# A minibinder against a Flavobacteriales thioesterase

The binder covers a β-strand of its target, a thioesterase from Flavobacteriales, along with a nearby loop. Such a surface offers backbone hydrogen bonds to a partner strand and side chains to pack against.

Target sequence: MAAFQQFSDGTRHVHQLRVRYADTDCMNMVYHGTYAAYLEAARVELLRDAGWVYAELERAGLLLPVVQLNLTYKKPARYDQELSIRTHILAEPTTKLNLRSEVFHGDDLLAIGDVFLVFVDAKSGRPCRPPKGMAEKMRSLGLIAP

Starting binder, 76 residues: SRRLPVRQLDVPPDPDFPESSVRVRLDADGNVVVTLGGPNVRVLPAQFEPIPGGVELNLTFEIAGRRRRLRARLRN

A model of the two together, with the target as the first chain:
């Protein structure tokens, strides 16, 4: 699928977006903390492209809250740049889903986001297993880091 | 007298949401690393400005929908 691309260091899901004027404020365009929103959009689209619409998972009683987010800022992003967010999975999904997203402008790495999520059964409120077949699908796509 | 360099800052916990946390630090390469813990914390736009030996930051975040701001200076 075109959204899953091979790079020298492995397969990534690629989500592209253009930095809008509303994403920037005042003089310091790079420092607007919109990266968290960009990372959320990228992971929602990764799941969709892999076969799981997050809104449908929620309706079926499966929640996926973020429990930790690490954002490393390397270089600024600027208005009207086209960004590529390359996402992969740090370990075999279990009750946890741990993602690394790398935010690029061309060949420049601008930021790294590590997002740590937990599958939660909405009825019990307890951690649970991922949807049936999800770990296998992510592995078959080559998204799971070695 | 001079202050000791501050490479890391922990936002004091909100007593209503003790599982929520916000940490900002400089890594070994001088990059700003923002760590958010707990399900009720969201990051809004942030600004980081270089200063001698470090960075000045203006970070906006939400704990359970309530907007909070952090302004700080971190130094190597």

All structures and outcomes here are computed predictions for the interface, not measurements. Each candidate is built on and compared with the reference, the best design so far. Mutations are always in the binder, and target residues are labelled as such.

## Strands 3 and 4 of the binder

Q: Glu49, on strand 4, makes no steady contact with the target. How would E49L change engagement?

A: Predicted engagement is about the same, so the reference stays. Leucine finds no steady partner either, which probably explains why losing the charge matters little.

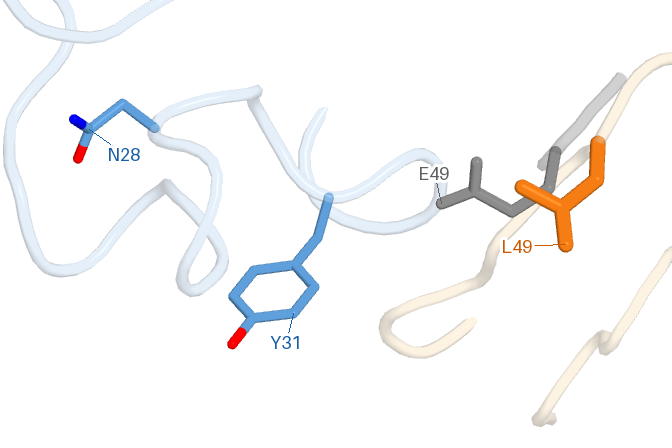
E49L near target Asn28 and Tyr31, with the old side chain gray, the new one orange and target residues blue. Throughout, dashed lines are the polar contacts of just the one model drawn; some don't hold up in repeat predictions, and the text doesn't count them.

Q: Val32 and Phe48 both rest against target Tyr73, and Val32 also hydrogen-bonds to its backbone. Would you keep V32R with F48Y?

A: Predicted binding hardly shifts, and neither is carried forward. Arg32 retains the bond and the packing, plausibly using its long hydrocarbon stem, while Tyr48 has no steady contact.

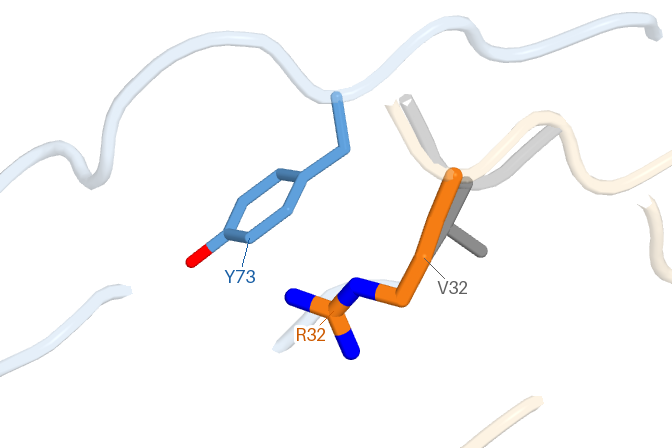
V32R beside target Tyr73.

Q: Leu36 packs against target Leu69 and pairs with its backbone, while Glu49 has no steady partner. Does binding go down after L36P with E49H?

A: Yes, predicted binding falls, and the binder cannot be placed with confidence. Proline lacks the amide hydrogen used in strand pairing, making it the likelier cause, though the mutations are not separated.

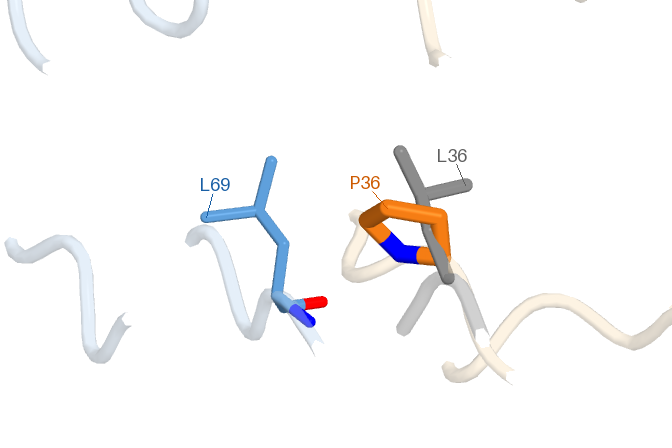
L36P beside target Leu69, with the variant laid onto the reference's pose.

Q: Val33 leans on target Thr72, and Gly38, in the loop after strand 3, bonds to the backbone of target Val67. Would I regret ordering V33A with G38S?

A: Probably, since predicted binding worsens. No reliable pose emerges. Alanine offers less packing surface and serine restricts the backbone more than glycine, so either could be responsible.

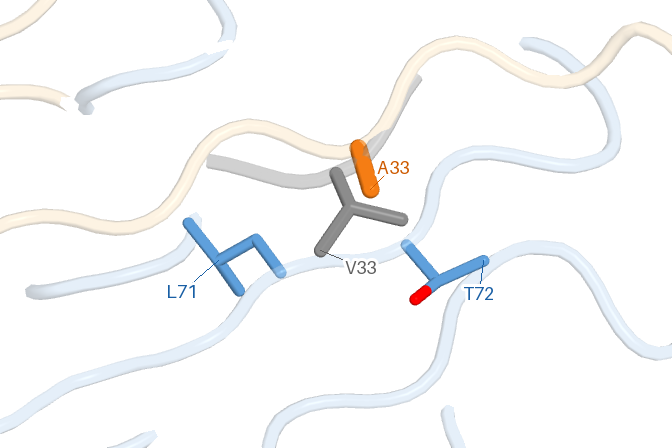
V33A near target Leu71 and Thr72.

Q: What does L36N alone, replacing the leucine paired with target Leu69, do to affinity?

A: Predicted affinity decreases, and the binder's placement is uncertain. Asparagine can still make backbone bonds, so the loss suggests that this position also needs a nonpolar side chain.

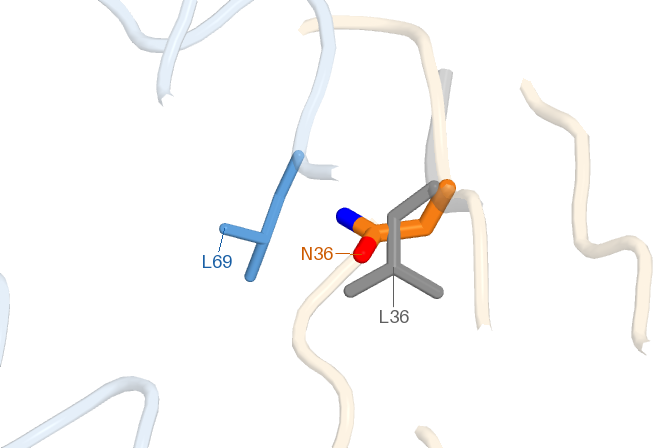
L36N beside target Leu69.

## Around target Tyr31 and Thr72

Q: Val33 touches target Thr72, while Pro45 only grazes target Tyr31, Gly33 and Thr34. How would V33I with P45A change engagement?

A: Modelled engagement stays about level, and the reference stands. Ile33 still meets target Thr72, as suits a similar branched side chain, and Ala45 just brushes target Gly33.

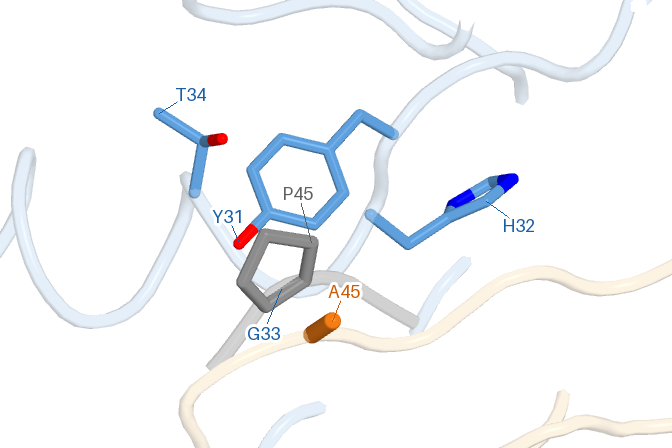
P45A near target Tyr31, His32, Gly33 and Thr34.

Q: Gln47 lies against target Tyr31, and Pro50 has no lasting contact. Would you keep Q47T with P50F or drop it?

A: Drop it, as predicted binding suffers. There is no trustworthy pose to inspect. Threonine may be too short to reach the ring, or losing proline may alter the strand.

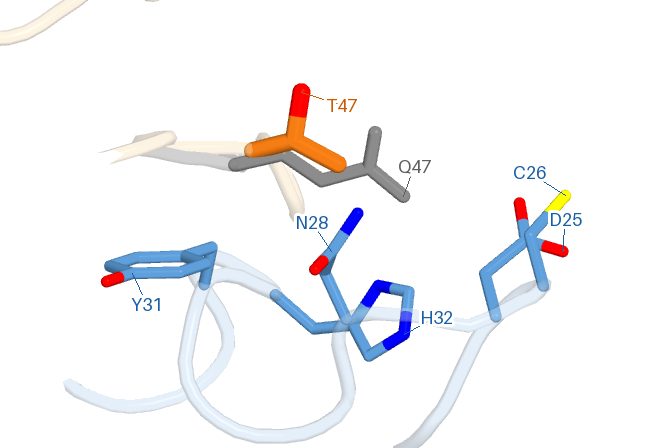
Q47T, overlaid on the reference's pose, near target Asp25, Tyr31 and His32.

Q: Gln47 and Phe48 contact target Tyr31 and Tyr73, respectively. Does binding fall after Q47L with F48Y?

A: Yes, it is predicted to fall, with no dependable pose. F48Y is tolerated alongside V32R, so suspicion rests on losing the long, polar glutamine, although Q47L is not tested alone.

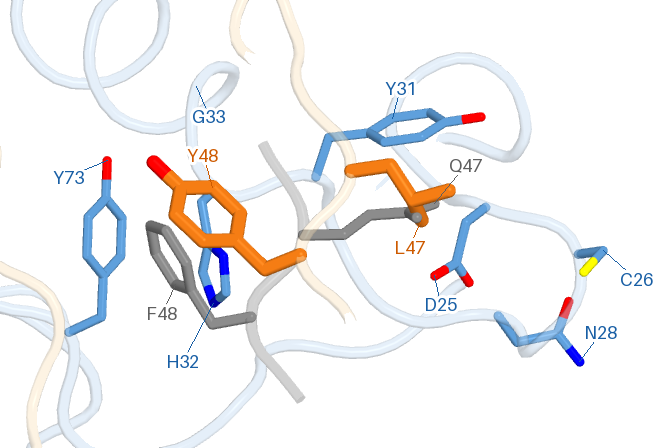
Q47L and F48Y near target Tyr31, His32 and Tyr73.

Q: Asn31 sits against target Thr72, and Ala46 shares a backbone bond with target His32. Is N31L with A46L an order I'd regret?

A: Probably, because computed binding gets worse. The pose is unresolved. A bulkier residue 46 might crowd the target loop, but the loss of Asn31 could matter too.

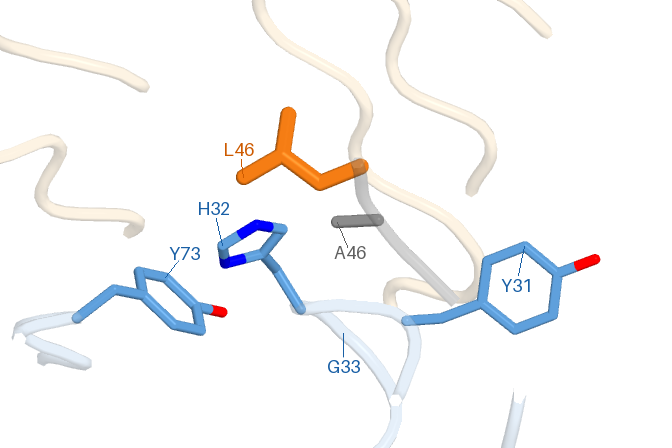
A46L near target Tyr31, His32, Gly33 and Tyr73.

## The binder's supporting strands

Q: Asp27, on strand 2, makes only glancing contact with target Thr72. What is the effect of D27T on affinity?

A: Expected affinity decreases, and the binder has no convincing placement. So faint an original contact does not explain the loss.

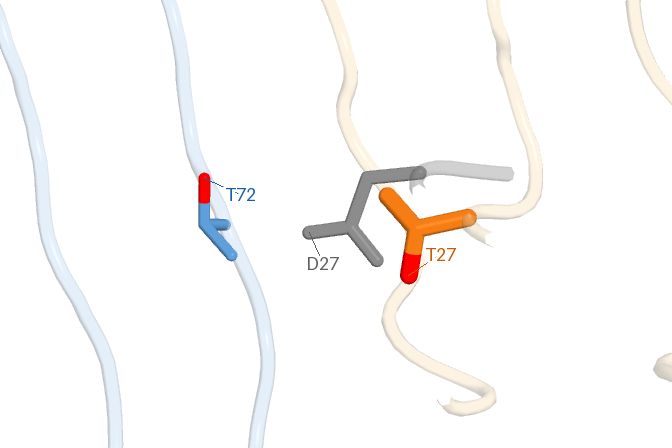
D27T near target Thr72.

Q: Leu59, on strand 5, has no steady contact with the target. How would L59I change engagement?

A: It strengthens predicted engagement, and this candidate becomes the reference. Ile59 makes no steady contact itself, but Asn40 and Val41 gain backbone bonds to target Val66, against which Val41 also packs. Leu36 loses its packing with target Leu69. The effect seems indirect, perhaps a shift within the binder that extends the pairing.

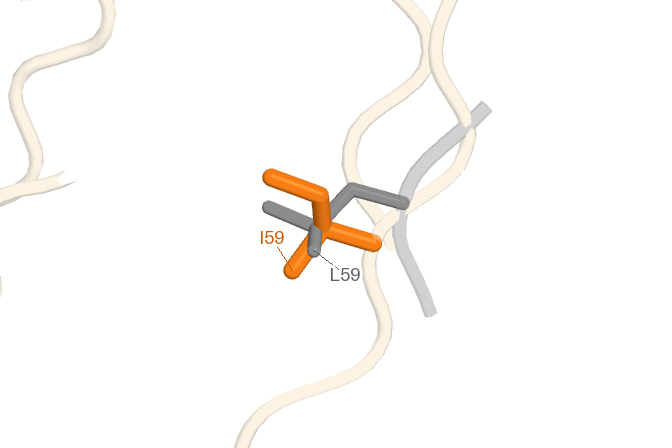
L59I, with no target residue close enough to draw.

## Along target Val66 to Leu69

Q: Gly37 skims target Val67 and Gln68, and Gly38 bonds to the backbone of target Val67. Would you keep G37W with G38I?

A: Drop it, as predicted binding suffers badly. Trp37 packs against target Gln68 and Ile38 keeps the backbone bond, while Leu36 and Ala46 gain packing with target Leu69 and His32. However, Asn40 and Val41 lose their hold on target Val66. The added bulk probably reshapes the loop, costing more than the new contacts return.

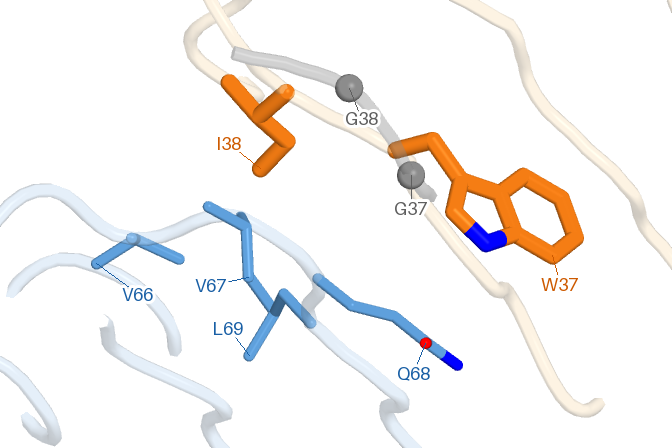
G37W and G38I along target Val66, Val67, Gln68 and Leu69.

Q: Leu36 pairs with the backbone of target Leu69. Val41 bonds to target Val66 and packs against target Val66 and Val67. Does binding go down after L36F with V41I?

A: No, predicted binding goes up, and both mutations join the reference. The backbone bonds remain, Phe36 packs against target Leu69, and Ile41 additionally reaches target Gln68. Larger nonpolar side chains seem to fill the interface better, though neither can be credited alone.

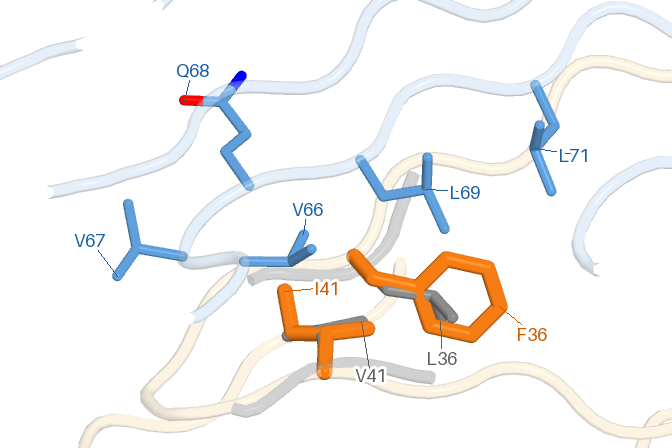
L36F and V41I near target Val66, Val67, Gln68 and Leu69.

Q: Phe36 now rests on target Leu69, and Leu44 lightly touches target Gly33. Would I regret ordering F36V with L44K?

A: Probably, since modelled binding weakens. Val36 keeps the backbone bond but loses the packing, while Lys44 still only grazes target Gly33. Valine's shorter reach is the likelier cause.

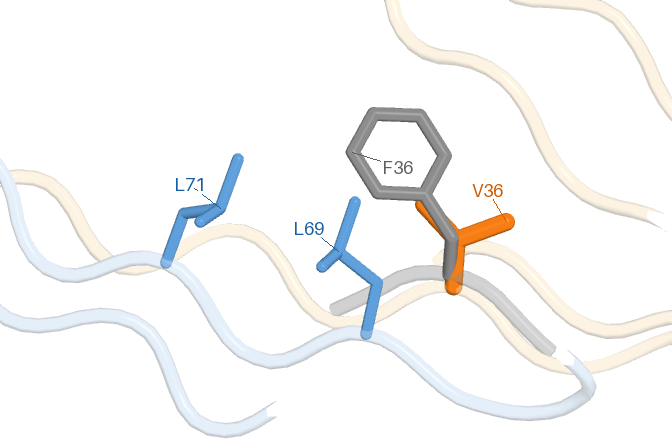
F36V near target Leu69 and Leu71.

Q: Ile41 bonds to target Val66 and packs against target Val66, Val67 and Gln68. How does I41L affect affinity?

A: Predicted affinity drops sharply. Leu41 loses the packing with target Val67 but keeps the rest, and Thr35 gains contact with target Gln68. Valine and isoleucine both branch next to the backbone and both reach target Val67, suggesting that shape matters here beyond hydrophobicity.

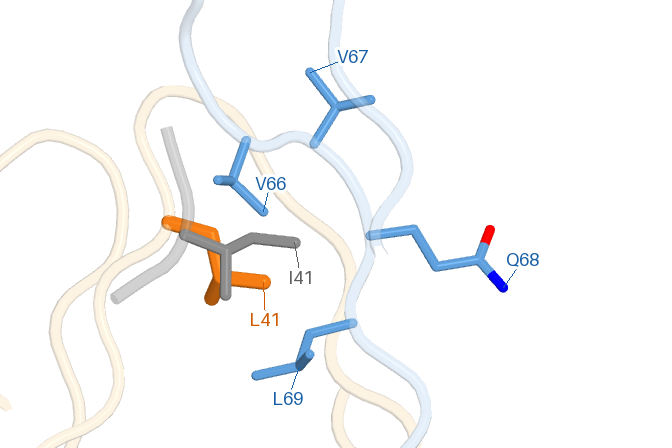
I41L beside target Val66, Val67, Gln68 and Leu69.

## The ends of strand 3 and the target's Tyr31 loop

Q: In this reference, Asn31 contacts target Thr72 and Lys74, while Phe48 has no steady partner. How would N31V with F48K change engagement?

A: It weakens predicted engagement. Val31 retains only target Lys74, and Lys48 just brushes target Tyr31. Either the lost contact with target Thr72 or the missing aromatic ring could contribute.

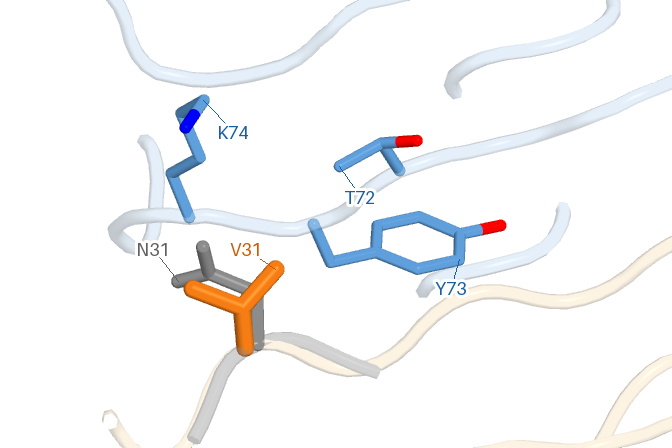
N31V near target Thr72, Tyr73 and Lys74.

Q: Val33 packs against target Thr72, and Ala46 now only skims target Tyr31. Would you keep V33W with A46V?

A: Drop it, because predicted binding is far worse. Trp33 still meets target Thr72 and Val46 reaches target Tyr73, so the contacts do not explain the loss. Extra bulk may strain the fit.

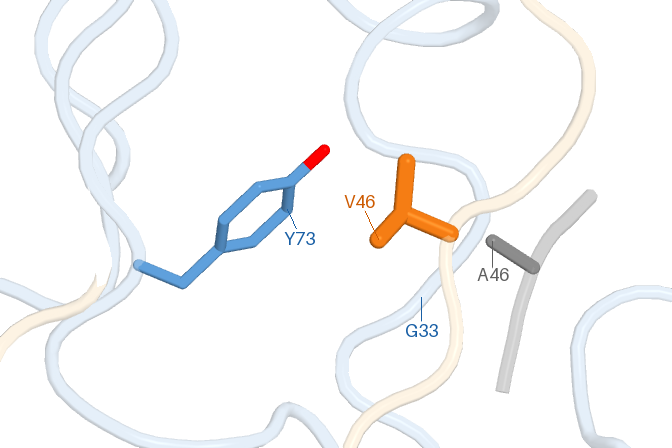
A46V near target Gly33 and Tyr73.

Q: Asn31 touches target Thr72 and Lys74, and Gly38 pairs with target Val67. Does binding decline after N31I with G38I?

A: Yes, predicted binding declines steeply, leaving no reliable pose. Every candidate replacing Gly38 fares worse, which suggests that the loop needs glycine's flexibility, but each carries a second mutation, and the same pattern holds for Asn31.

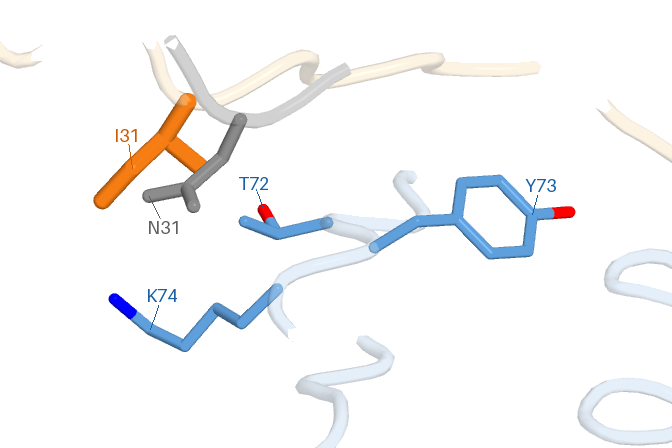
N31I near target Thr72, Tyr73 and Lys74, superimposed on the reference's pose.

Q: Gly37 barely reaches target Val67, and Pro45 grazes target Tyr31, Gly33 and Thr34. What does G37R with P45A do to affinity?

A: Predicted affinity increases, and both mutations are carried forward. Arg37 packs against target Gln68, while Ala45 lightly touches target Tyr31 and Gly33. P45A makes little difference alongside V33I, so arginine's long side chain is the likelier contributor, though it is not isolated.

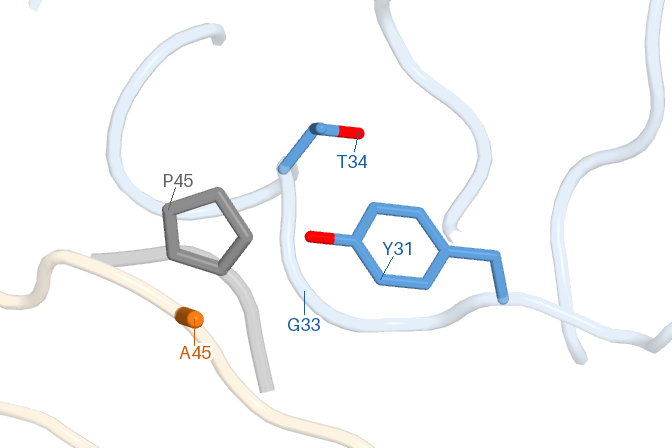
P45A near target Tyr31, Gly33 and Thr34.

## The whole interface

The best design combines L36F, G37R, V41I, P45A and L59I. It ranks far above the start in predicted binding, and its interface is modelled with confidence.

Final sequence: SRRLPVRQLDVPPDPDFPESSVRVRLDADGNVVVTFRGPNIRVLAAQFEPIPGGVELNITFEIAGRRRRLRARLRN

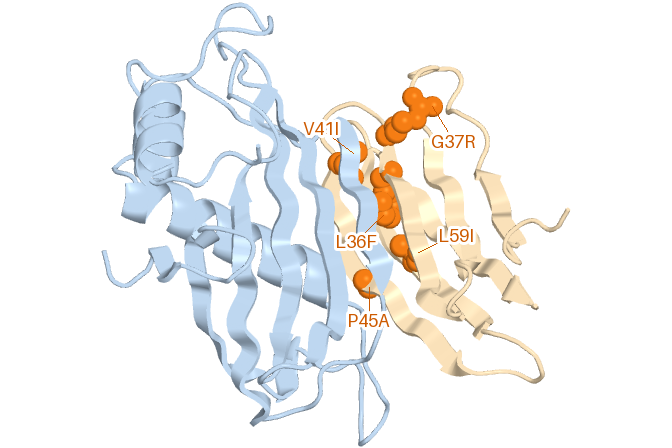
The final complex, with the target pale blue, the binder pale orange and side chains that differ from the start as orange spheres.

The predictions favor extended backbone pairing, with binder positions 32, 34, 36 and 38 bonding to target Tyr73, Leu71, Leu69 and Val67, and positions 40 and 41 to target Val66. Along this stretch they prefer a large nonpolar residue at 36, isoleucine at 41, a modest branched residue at 33 and probably arginine at 37, while Thr35 hydrogen-bonds to target Asn70. On strand 4, Val43 meets target Ala36, Ala46 bonds to target Gly33, and Phe48 lies against target His32 and Tyr73. Supporting positions count too, with Ile59 and Asp27 favored.

The predictions disfavor proline, asparagine or valine at 36, leucine at 41, larger side chains at 38 or 46, and replacing Asn31 or Gln47. Many of these warnings rest on paired mutations and remain tentative. Added packing appears to help only when the backbone pairing survives, and even then it does not guarantee better predicted binding.